# Mutating a minibinder against a TerB family protein

The target was a TerB family tellurite resistance protein from Bacteroidales.

Target sequence: MSLSTKERLAILHTLIIIANADGRRGSLENRLLSEIASKALSFSLNDFLGGIVKEAILMKEEEVQTLISNLDFQKKLMIHKLLVEMAIVDEVINEMELNALHYMVKMYNLPPLV

Starting minibinder: NDEEDRILRRLWLKRAIRFYKNFYEELLEELEEVAGSDDEEAERIREKMEITEQRIREAEEKLEEV

The two are predicted to dock like this:
Amino acid sequence: MSLSTKERLAILHTLIIIANADGRRGSLENRLLSEIASKALSFSLNDFLGGIVKEAILMKEEEVQTLISNLDFQKKLMIHKLLVEMAIVDEVINEMELNALHYMVKMYNLPPLV
Amino acid sequence: NDEEDRILRRLWLKRAIRFYKNFYEELLEELEEVAGSDDEEAERIREKMEITEQRIREAEEKLEEV
Repeated sequence: MSLSTKERLAILHTLIIIANADGRRGSLENRLLSEIASKALSFSLNDFLGGIVKEAILMKEEEVQTLISNLDFQKKLMIHKLLVEMAIVDEVINEMELNALHYMVKMYNLPPLV
Repeated sequence: NDEEDRILRRLWLKRAIRFYKNFYEELLEELEEVAGSDDEEAERIREKMEITEQRIREAEEKLEEV
């Protein structure tokens, strides 16, 4: 899939939010986040050393919403799948993760996974 | 529905406030590690801390409106 740098950062932002829905992020979430960022979002080691995680964290929510809402169906479907994968990484979805996921589906106009 | 949307938006804003407060503390720890040894990195961290404070204020203001 072809994604701009800003689009990749916006997706990373949403994954960080899910990973930290209750204000904590564990080692499993950190490892999965790094895997997704390198393999699905094509960030290099140099990008990580340059601070892409902090840059993604600080993106304005309005910019993230605009970038993701404007993506095509297949890219939005990928994002929805990645968000679910992050939410279930420790085998338990808590209420805060479910609420954040539900809000993101509405806010970004993500297609259903079925 | 509009009531469900308001509830979700309030929950989203409360999460954002907690998230950015925790991130601010992480940045402060990093600043203390580099202060006095890497001035350029320290300045970059301070800039991020200012942005983080802005995100918190924005979320707090929006929460009062909802």

None of these binders was made or assayed, so all structures and binding effects are computed predictions.

## 1. F23M+E58I

Binder F23, on the first helix, lay against target K54, I57 and L58, while E58, on the second helix, only grazed target K60. The mutant scored far below the starting sequence in silico and was dropped. It could not be placed reliably on the target. Trading a flat aromatic ring for flexible methionine may have loosened a hydrophobic contact, though E58I could also have contributed.

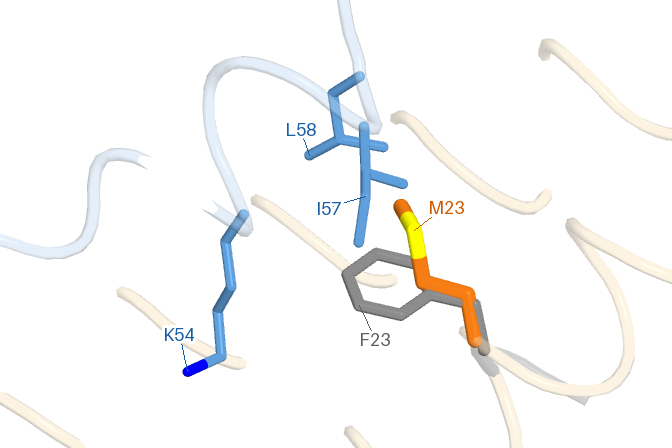
F23M near target K54, I57 and L58, with the mutant overlaid on the earlier pose (old side chain gray, new one orange, target residues blue). Dashes in these pictures mark polar contacts in a single prediction; the discussion ignores those that don't recur across predictions.

## 2. R15M

Binder R15, in the first helix, rested on target I17 and A21. Predicted affinity increased sharply, and this mutant became the parent sequence. M15 touched the same residues, so the contacts alone did not explain the gain. Probably methionine suited these nonpolar partners because it kept a long side chain without a charge that was costly to bury.

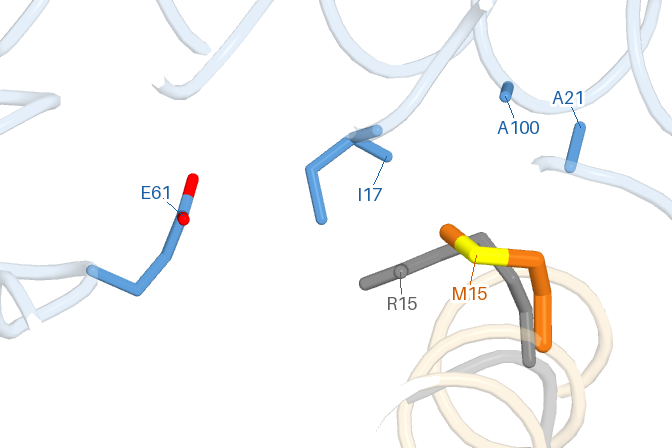
R15M with target I17, A21, E61 and A100.

## 3. F23V

This mutation changed only the binder phenylalanine that covered target K54, I57 and L58. Predicted binding was greatly reduced, and no dependable binding mode emerged. Valine is hydrophobic but short and branched, so it probably could not span the surface that the ring had covered.

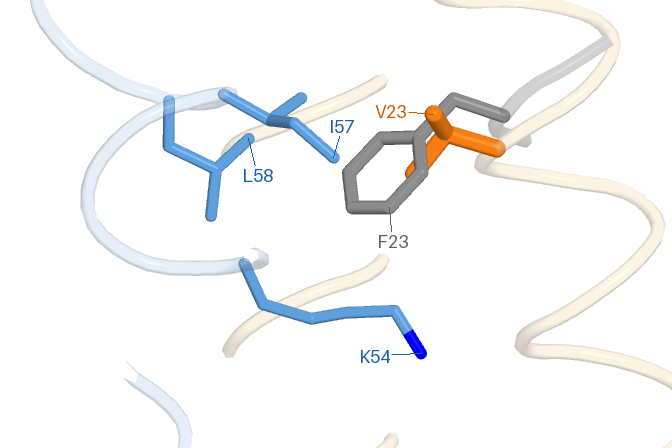
F23V beside target K54, I57 and L58.

## 4. R9P+L27I

In the binder's first helix, R9 leaned on target Y103 and L27 on target K54. The pair badly underperformed the parent sequence in silico, leaving the bound arrangement uncertain. Proline lacks the backbone NH needed for helical hydrogen bonding, which made R9P a plausible culprit, but its effect was not separated from that of L27I.

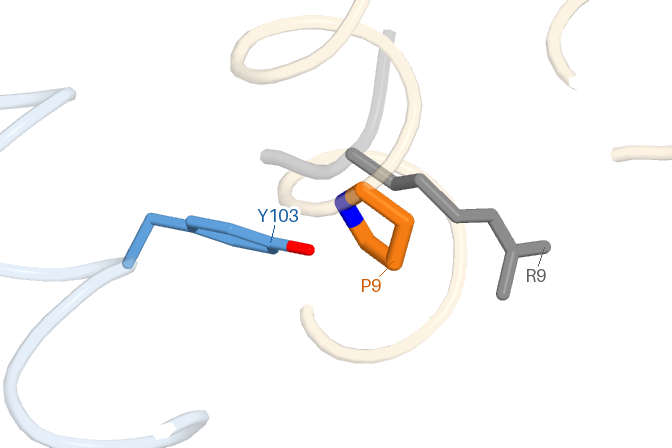
R9P next to target Y103.

## 5. E30K

Binder E30, further along the first helix, formed a salt bridge with target K54. Predicted affinity decreased steeply. K30 hardly reached that lysine, and binder N22 lost its hydrogen bond to the backbone of target G23. The likely cause was the charge reversal, which replaced an attractive pair with like charges.

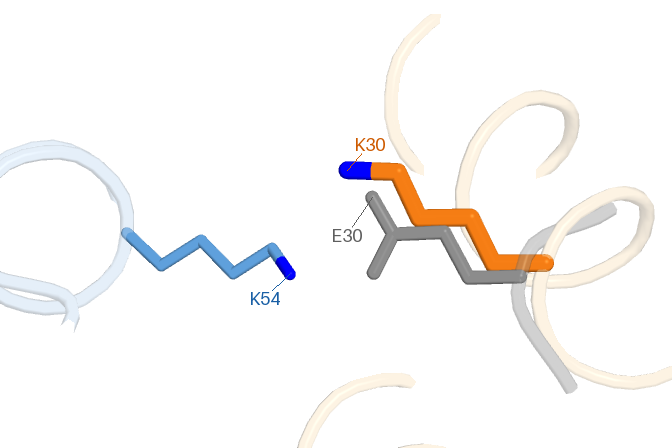
E30K and target K54.

## 6. R18Y+R55K

Binder R18 contacted target M96. Across on the second helix, R55 hydrogen-bonded to the backbone of target L58 and lay along target K60. This mutant scored far below the parent sequence in silico, with no trustworthy model of the complex. Lysine kept the charge but perhaps lacked arginine's reach and hydrogen-bonding geometry. The tyrosine at position 18 may equally have fitted poorly.

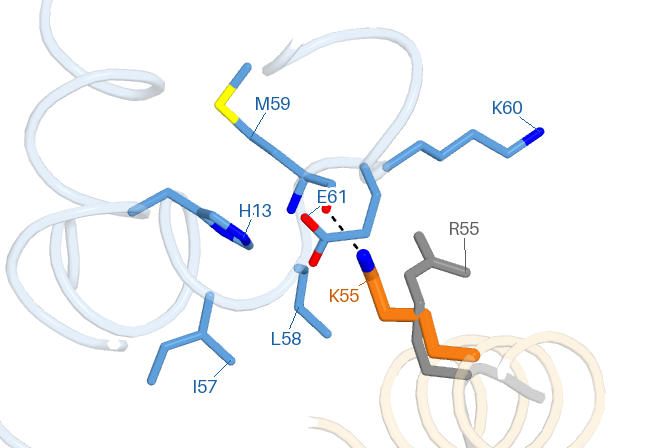
R55K among target H13, I57, L58, M59, K60 and E61.

## 7. N22Q

Binder N22, in the first helix, made a hydrogen bond to the backbone of G23 in a target loop. Predicted binding was essentially unchanged, and the parent sequence was retained. The longer glutamine only brushed target G23, while binder R9 gained a hydrogen bond to target Y103. Either the original bond was worth little or the new one compensated.

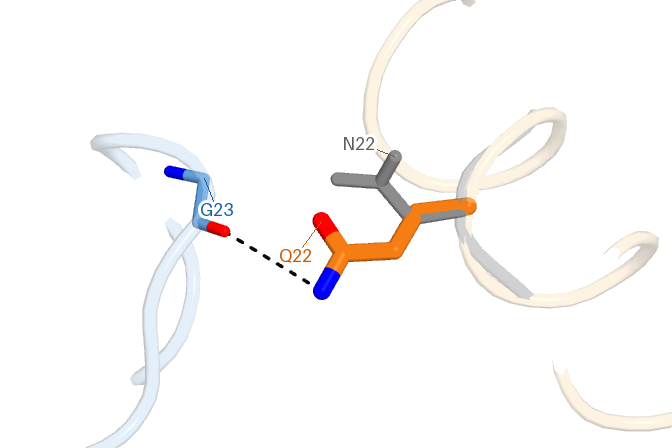
N22Q beside target G23.

## 8. D5Q+L8I

Near the binder's N-terminus, D5 formed a salt bridge with target K106, and L8 nestled against target N99, H102 and Y103. Together the mutations caused a large decrease in predicted affinity, and the binder's position could not be established. Glutamine removed the negative charge, while isoleucine moved a branch closer to the backbone. Either could have unsettled this end of the helix.

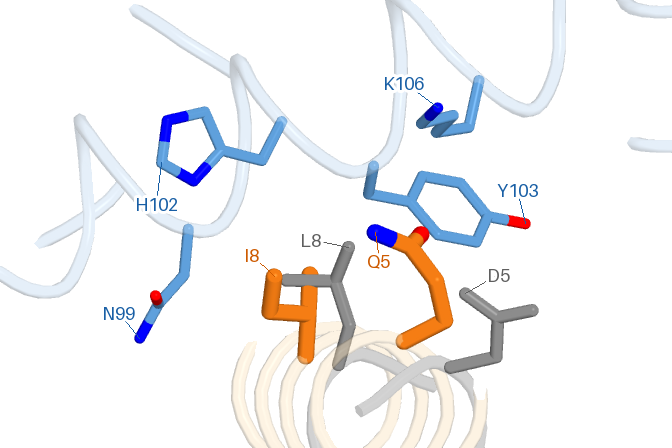
L8I and D5Q with target N99, H102, Y103 and K106.

## 9. N22G+F23I+K48R

Binder N22 bonded to the backbone of target G23, and F23 covered target K54, I57 and L58. K48, on the second helix, also touched target K54 and L58. In silico the mutant underperformed by a wide margin and gave no credible docked structure. Isoleucine may have shared valine's shortcoming at position 23, although helix-weakening glycine and the bulkier arginine were also possible causes.

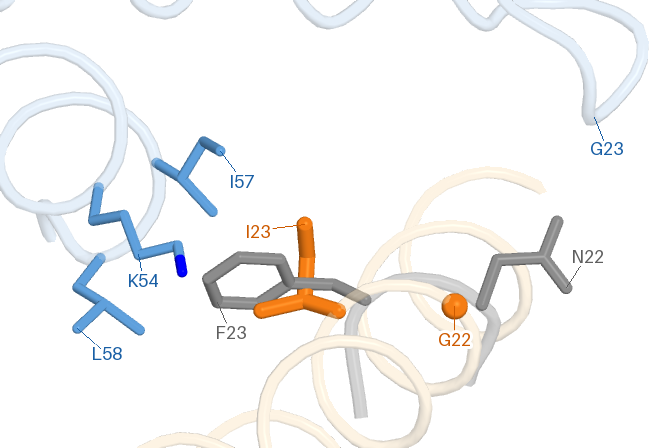
F23I and N22G near target G23, K54, I57 and L58.

## 10. K48Y+A59T

Both sites were on the binder's second helix, where K48 lay against target K54 and L58 and A59 had no lasting target contact. Predicted binding was improved, so both mutations joined R15M in the parent sequence.

Y48 kept the lysine's partners and added packing and a hydrogen bond with target E55, whereas T59 stayed clear of the target. Elsewhere, binder R9 gained a hydrogen bond to target Y103, and binder Y20 lost one to the backbone of target I57. A broad ring with a polar tip plausibly suited this mixed surface, but K48Y was not tried alone.

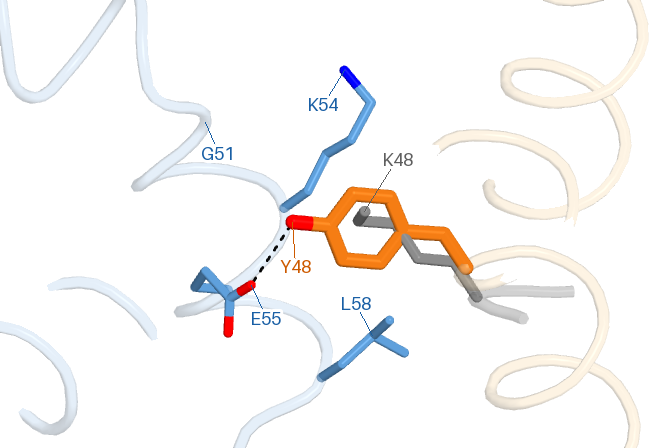
K48Y with target G51, K54, E55 and L58.

## 11. L8Y+F23E

Binder L8 sat against target N99, H102 and Y103, and F23 against target K54, I57 and L58. Predicted affinity fell far below that of the parent sequence. Y8 lost target Y103, E23 retained only target I57, and binder D5 picked up a packing contact with target K106. A carboxylate was probably a poor cover for the hydrophobic patch, and the larger tyrosine may have added to the loss.

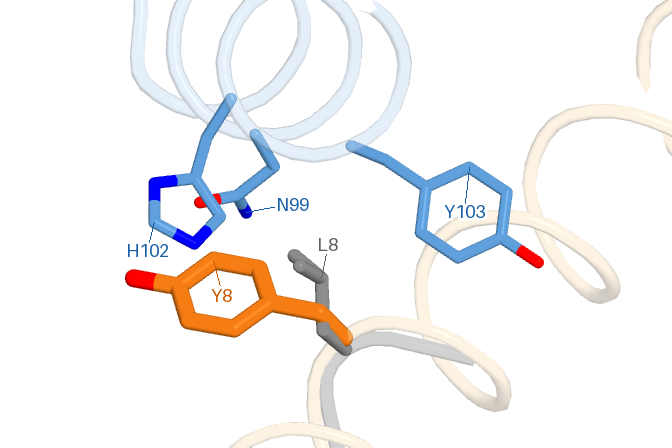
L8Y beside target N99, H102 and Y103.

## 12. D5N+L27D+I51A

Binder D5 was salt-bridged to target K106, L27 rested on target K54, and second-helix I51 met target L58. The mutant scored below the parent sequence in silico and was set aside.

N5 held target K106 through a hydrogen bond, and A51 scarcely reached target L58. New salt bridges joined binder D27 to target K54 and binder E26 to target R25. These apparently did not make up for the reduced hydrophobic packing and the lost charge at position 5, though the individual effects remained unknown.

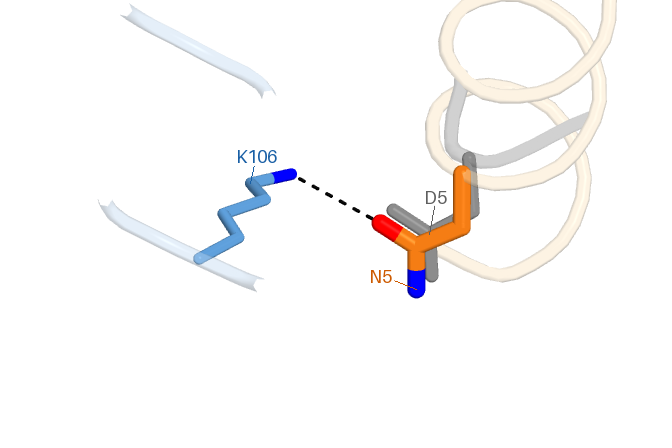
D5N and target K106.

## 13. M15W+F23I+R44T

Binder M15 contacted target I17, F23 lay over target K54, I57 and L58, and second-helix R44 had no persistent partner on the target. Predicted binding was severely reduced, and the modelled placement was unreliable. Tryptophan may have been too bulky at position 15, but the accompanying loss of F23 prevented any firm conclusion.

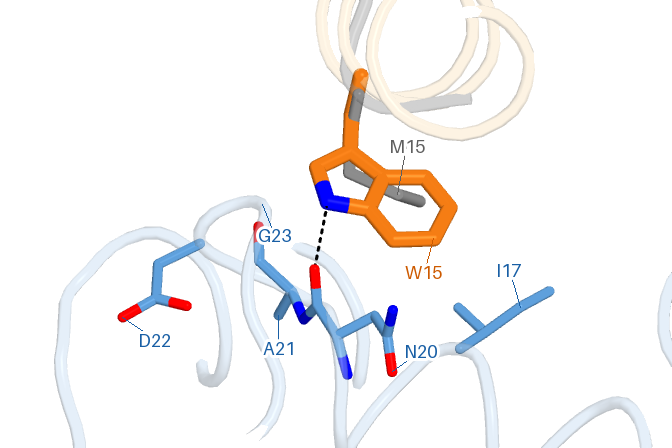
M15W with target I17, N20, A21, D22 and G23.

## 14. L11K

Binder L11, on the first helix, made only glancing contact with target N99. Predicted affinity stayed about level, and the mutation was not kept. K11 formed a salt bridge with target E95, and binder R18 gained a hydrogen bond to the backbone of target A21. Peripheral polar contacts often yield little because water competes for them, which may have applied here.

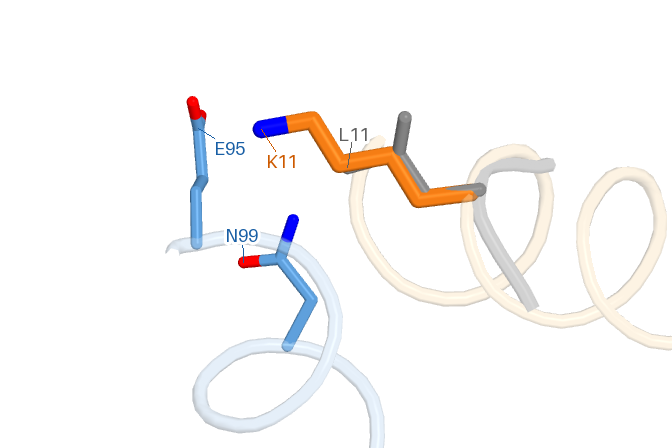
L11K near target E95 and N99.

## 15. A16M+A35E+I45L

None of these binder residues consistently touched the target: A16 was in the first helix, A35 in the connecting loop and I45 in the second helix. The mutant outperformed the parent sequence in silico, and all three mutations were carried forward.

M16 reached target I17, and neighboring binder M15 added contact with target A100. L45 just skimmed target K54, while E35 remained off the interface. Fuller hydrophobic packing around target I17 was a reasonable explanation, although no mutation was isolated.

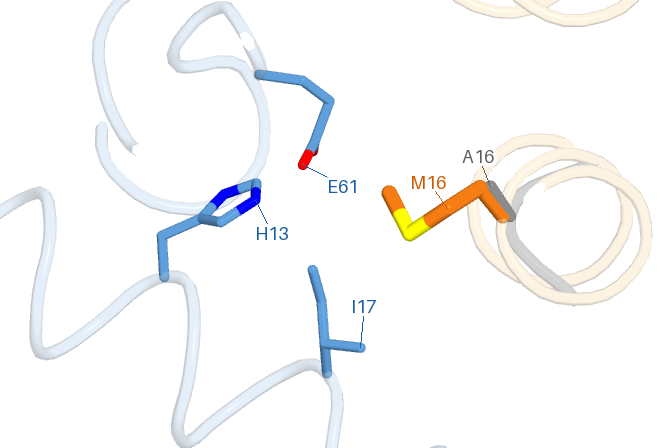
A16M with target H13, I17 and E61.

## 16. R44Y

In the new parent sequence, binder R44 hydrogen-bonded to the backbone of target G50. The mutant scored about the same in silico and was not adopted. Y44 settled against target K54 and binder Y20 gained contact with target L58, but binder Y48 lost both its packing and its hydrogen bond with target E55. The gains and losses seemed to cancel.

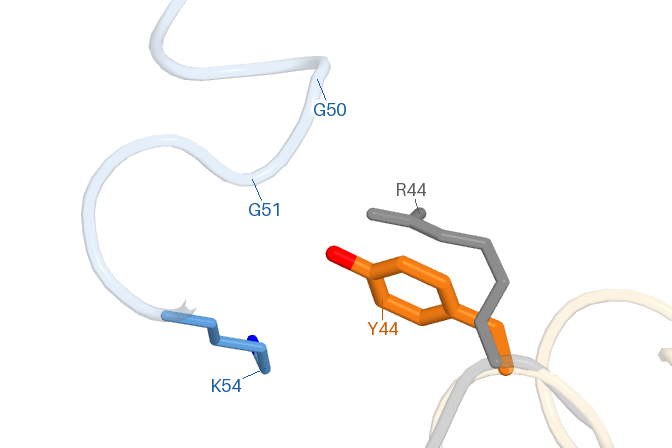
R44Y beside target G50, G51 and K54.

## 17. M16V+T52L

Binder M16 rested on target I17, and second-helix T52 lightly touched target L58. Predicted affinity decreased substantially. V16 no longer reached target I17 and only grazed target E61. L52 made firmer contact with target L58, but binder I51 lost its own. Valine may have left a gap, leucine may have displaced its neighbor, or both.

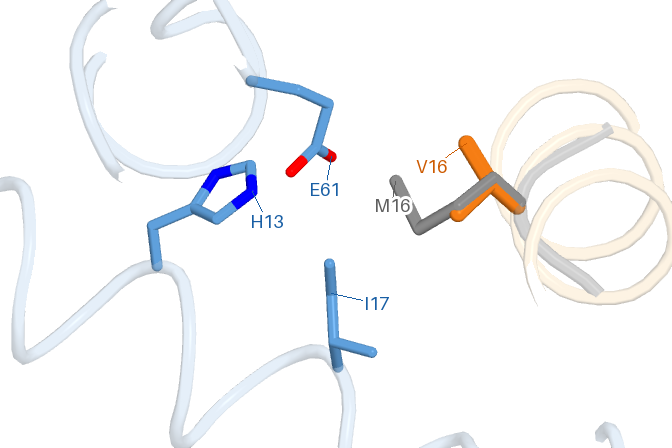
M16V with target H13, I17 and E61.

## 18. L11T

Binder L11 still sat at the fringe of target N99. With threonine, predicted binding showed no real change, so the parent sequence stood. T11 made closer contact with target N99. Together with L11K, this suggested that the position was tolerant of different sizes and polarities.

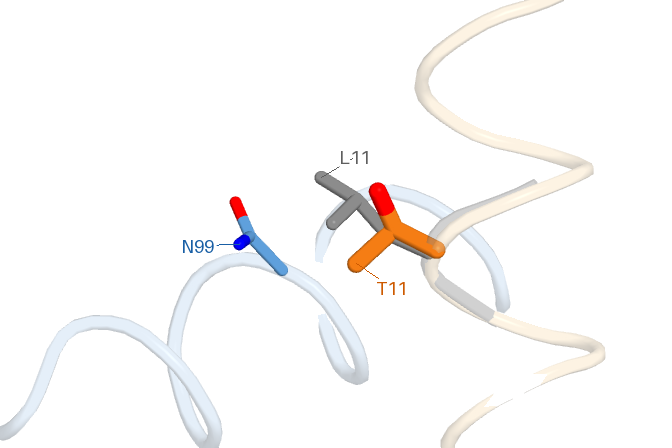
L11T next to target N99.

## 19. L8M

Binder L8 fitted against target N99, H102, Y103 and K106. The mutant performed on a par with the parent sequence in silico and was not kept. M8 retained target H102 and Y103 but let go of the others, while binder W12 gained contact with target M107. A flexible hydrophobe of similar size apparently preserved enough of the fit.

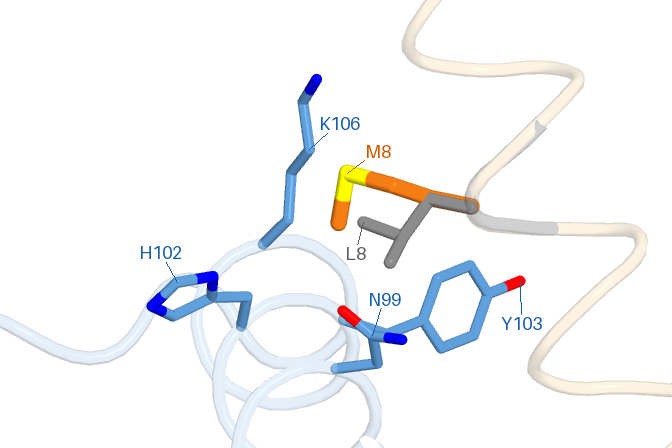
L8M with target N99, H102, Y103 and K106.

## The best design and what the predictions favored

The best design carried R15M+A16M+A35E+I45L+K48Y+A59T. It scored far above the starting sequence in silico, and its interface was modelled with confidence.

Final sequence: NDEEDRILRRLWLKMMIRFYKNFYEELLEELEEVEGSDDEEAERLREYMEITEQRIRETEEKLEEV

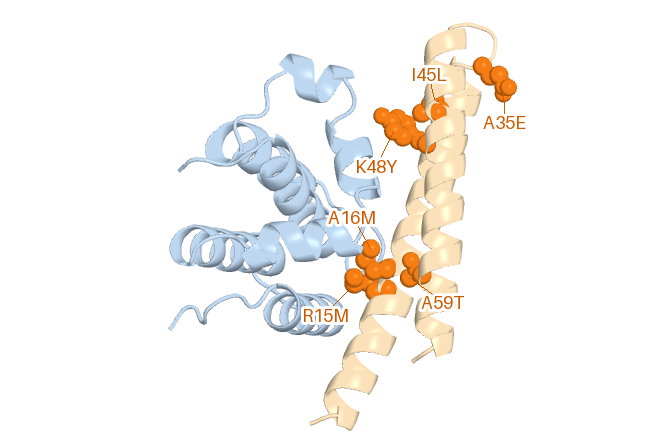
The final complex, with the target in pale blue, the binder in pale orange and side chains that differ from the start as orange spheres.

The predictions favored nonpolar coverage of the surface around target I17, supplied by binder W12, M15, M16 and F19. Methionine at position 15 gave the only gain traceable to a single mutation. W12 and F19 were never varied, so their importance rested on contacts alone. Nearby, leucine or methionine at binder position 8 suited target H102 and Y103.

On the patch formed by target K54, I57 and L58, the models preferred phenylalanine at binder position 23. Every mutant that replaced it lost heavily in predicted binding, though only valine was tried alone. Binder L27, I51 and Y48 surrounded this patch, with the tyrosine's hydroxyl suited to target E55.

Around these patches, the predictions supported an acidic residue at binder position 30, facing target K54. More tentatively, they supported D5 facing target K106 and R55 at the backbone of target L58. Binder positions 11, 22 and 44 tolerated single mutations with no predicted benefit.

Overall, the predictions argued against shrinking hydrophobic contacts, placing charge on the nonpolar patches, putting a positive residue at position 30 and, less certainly, introducing proline or glycine into the first helix. Extra salt bridges alone did not ensure higher predicted affinity.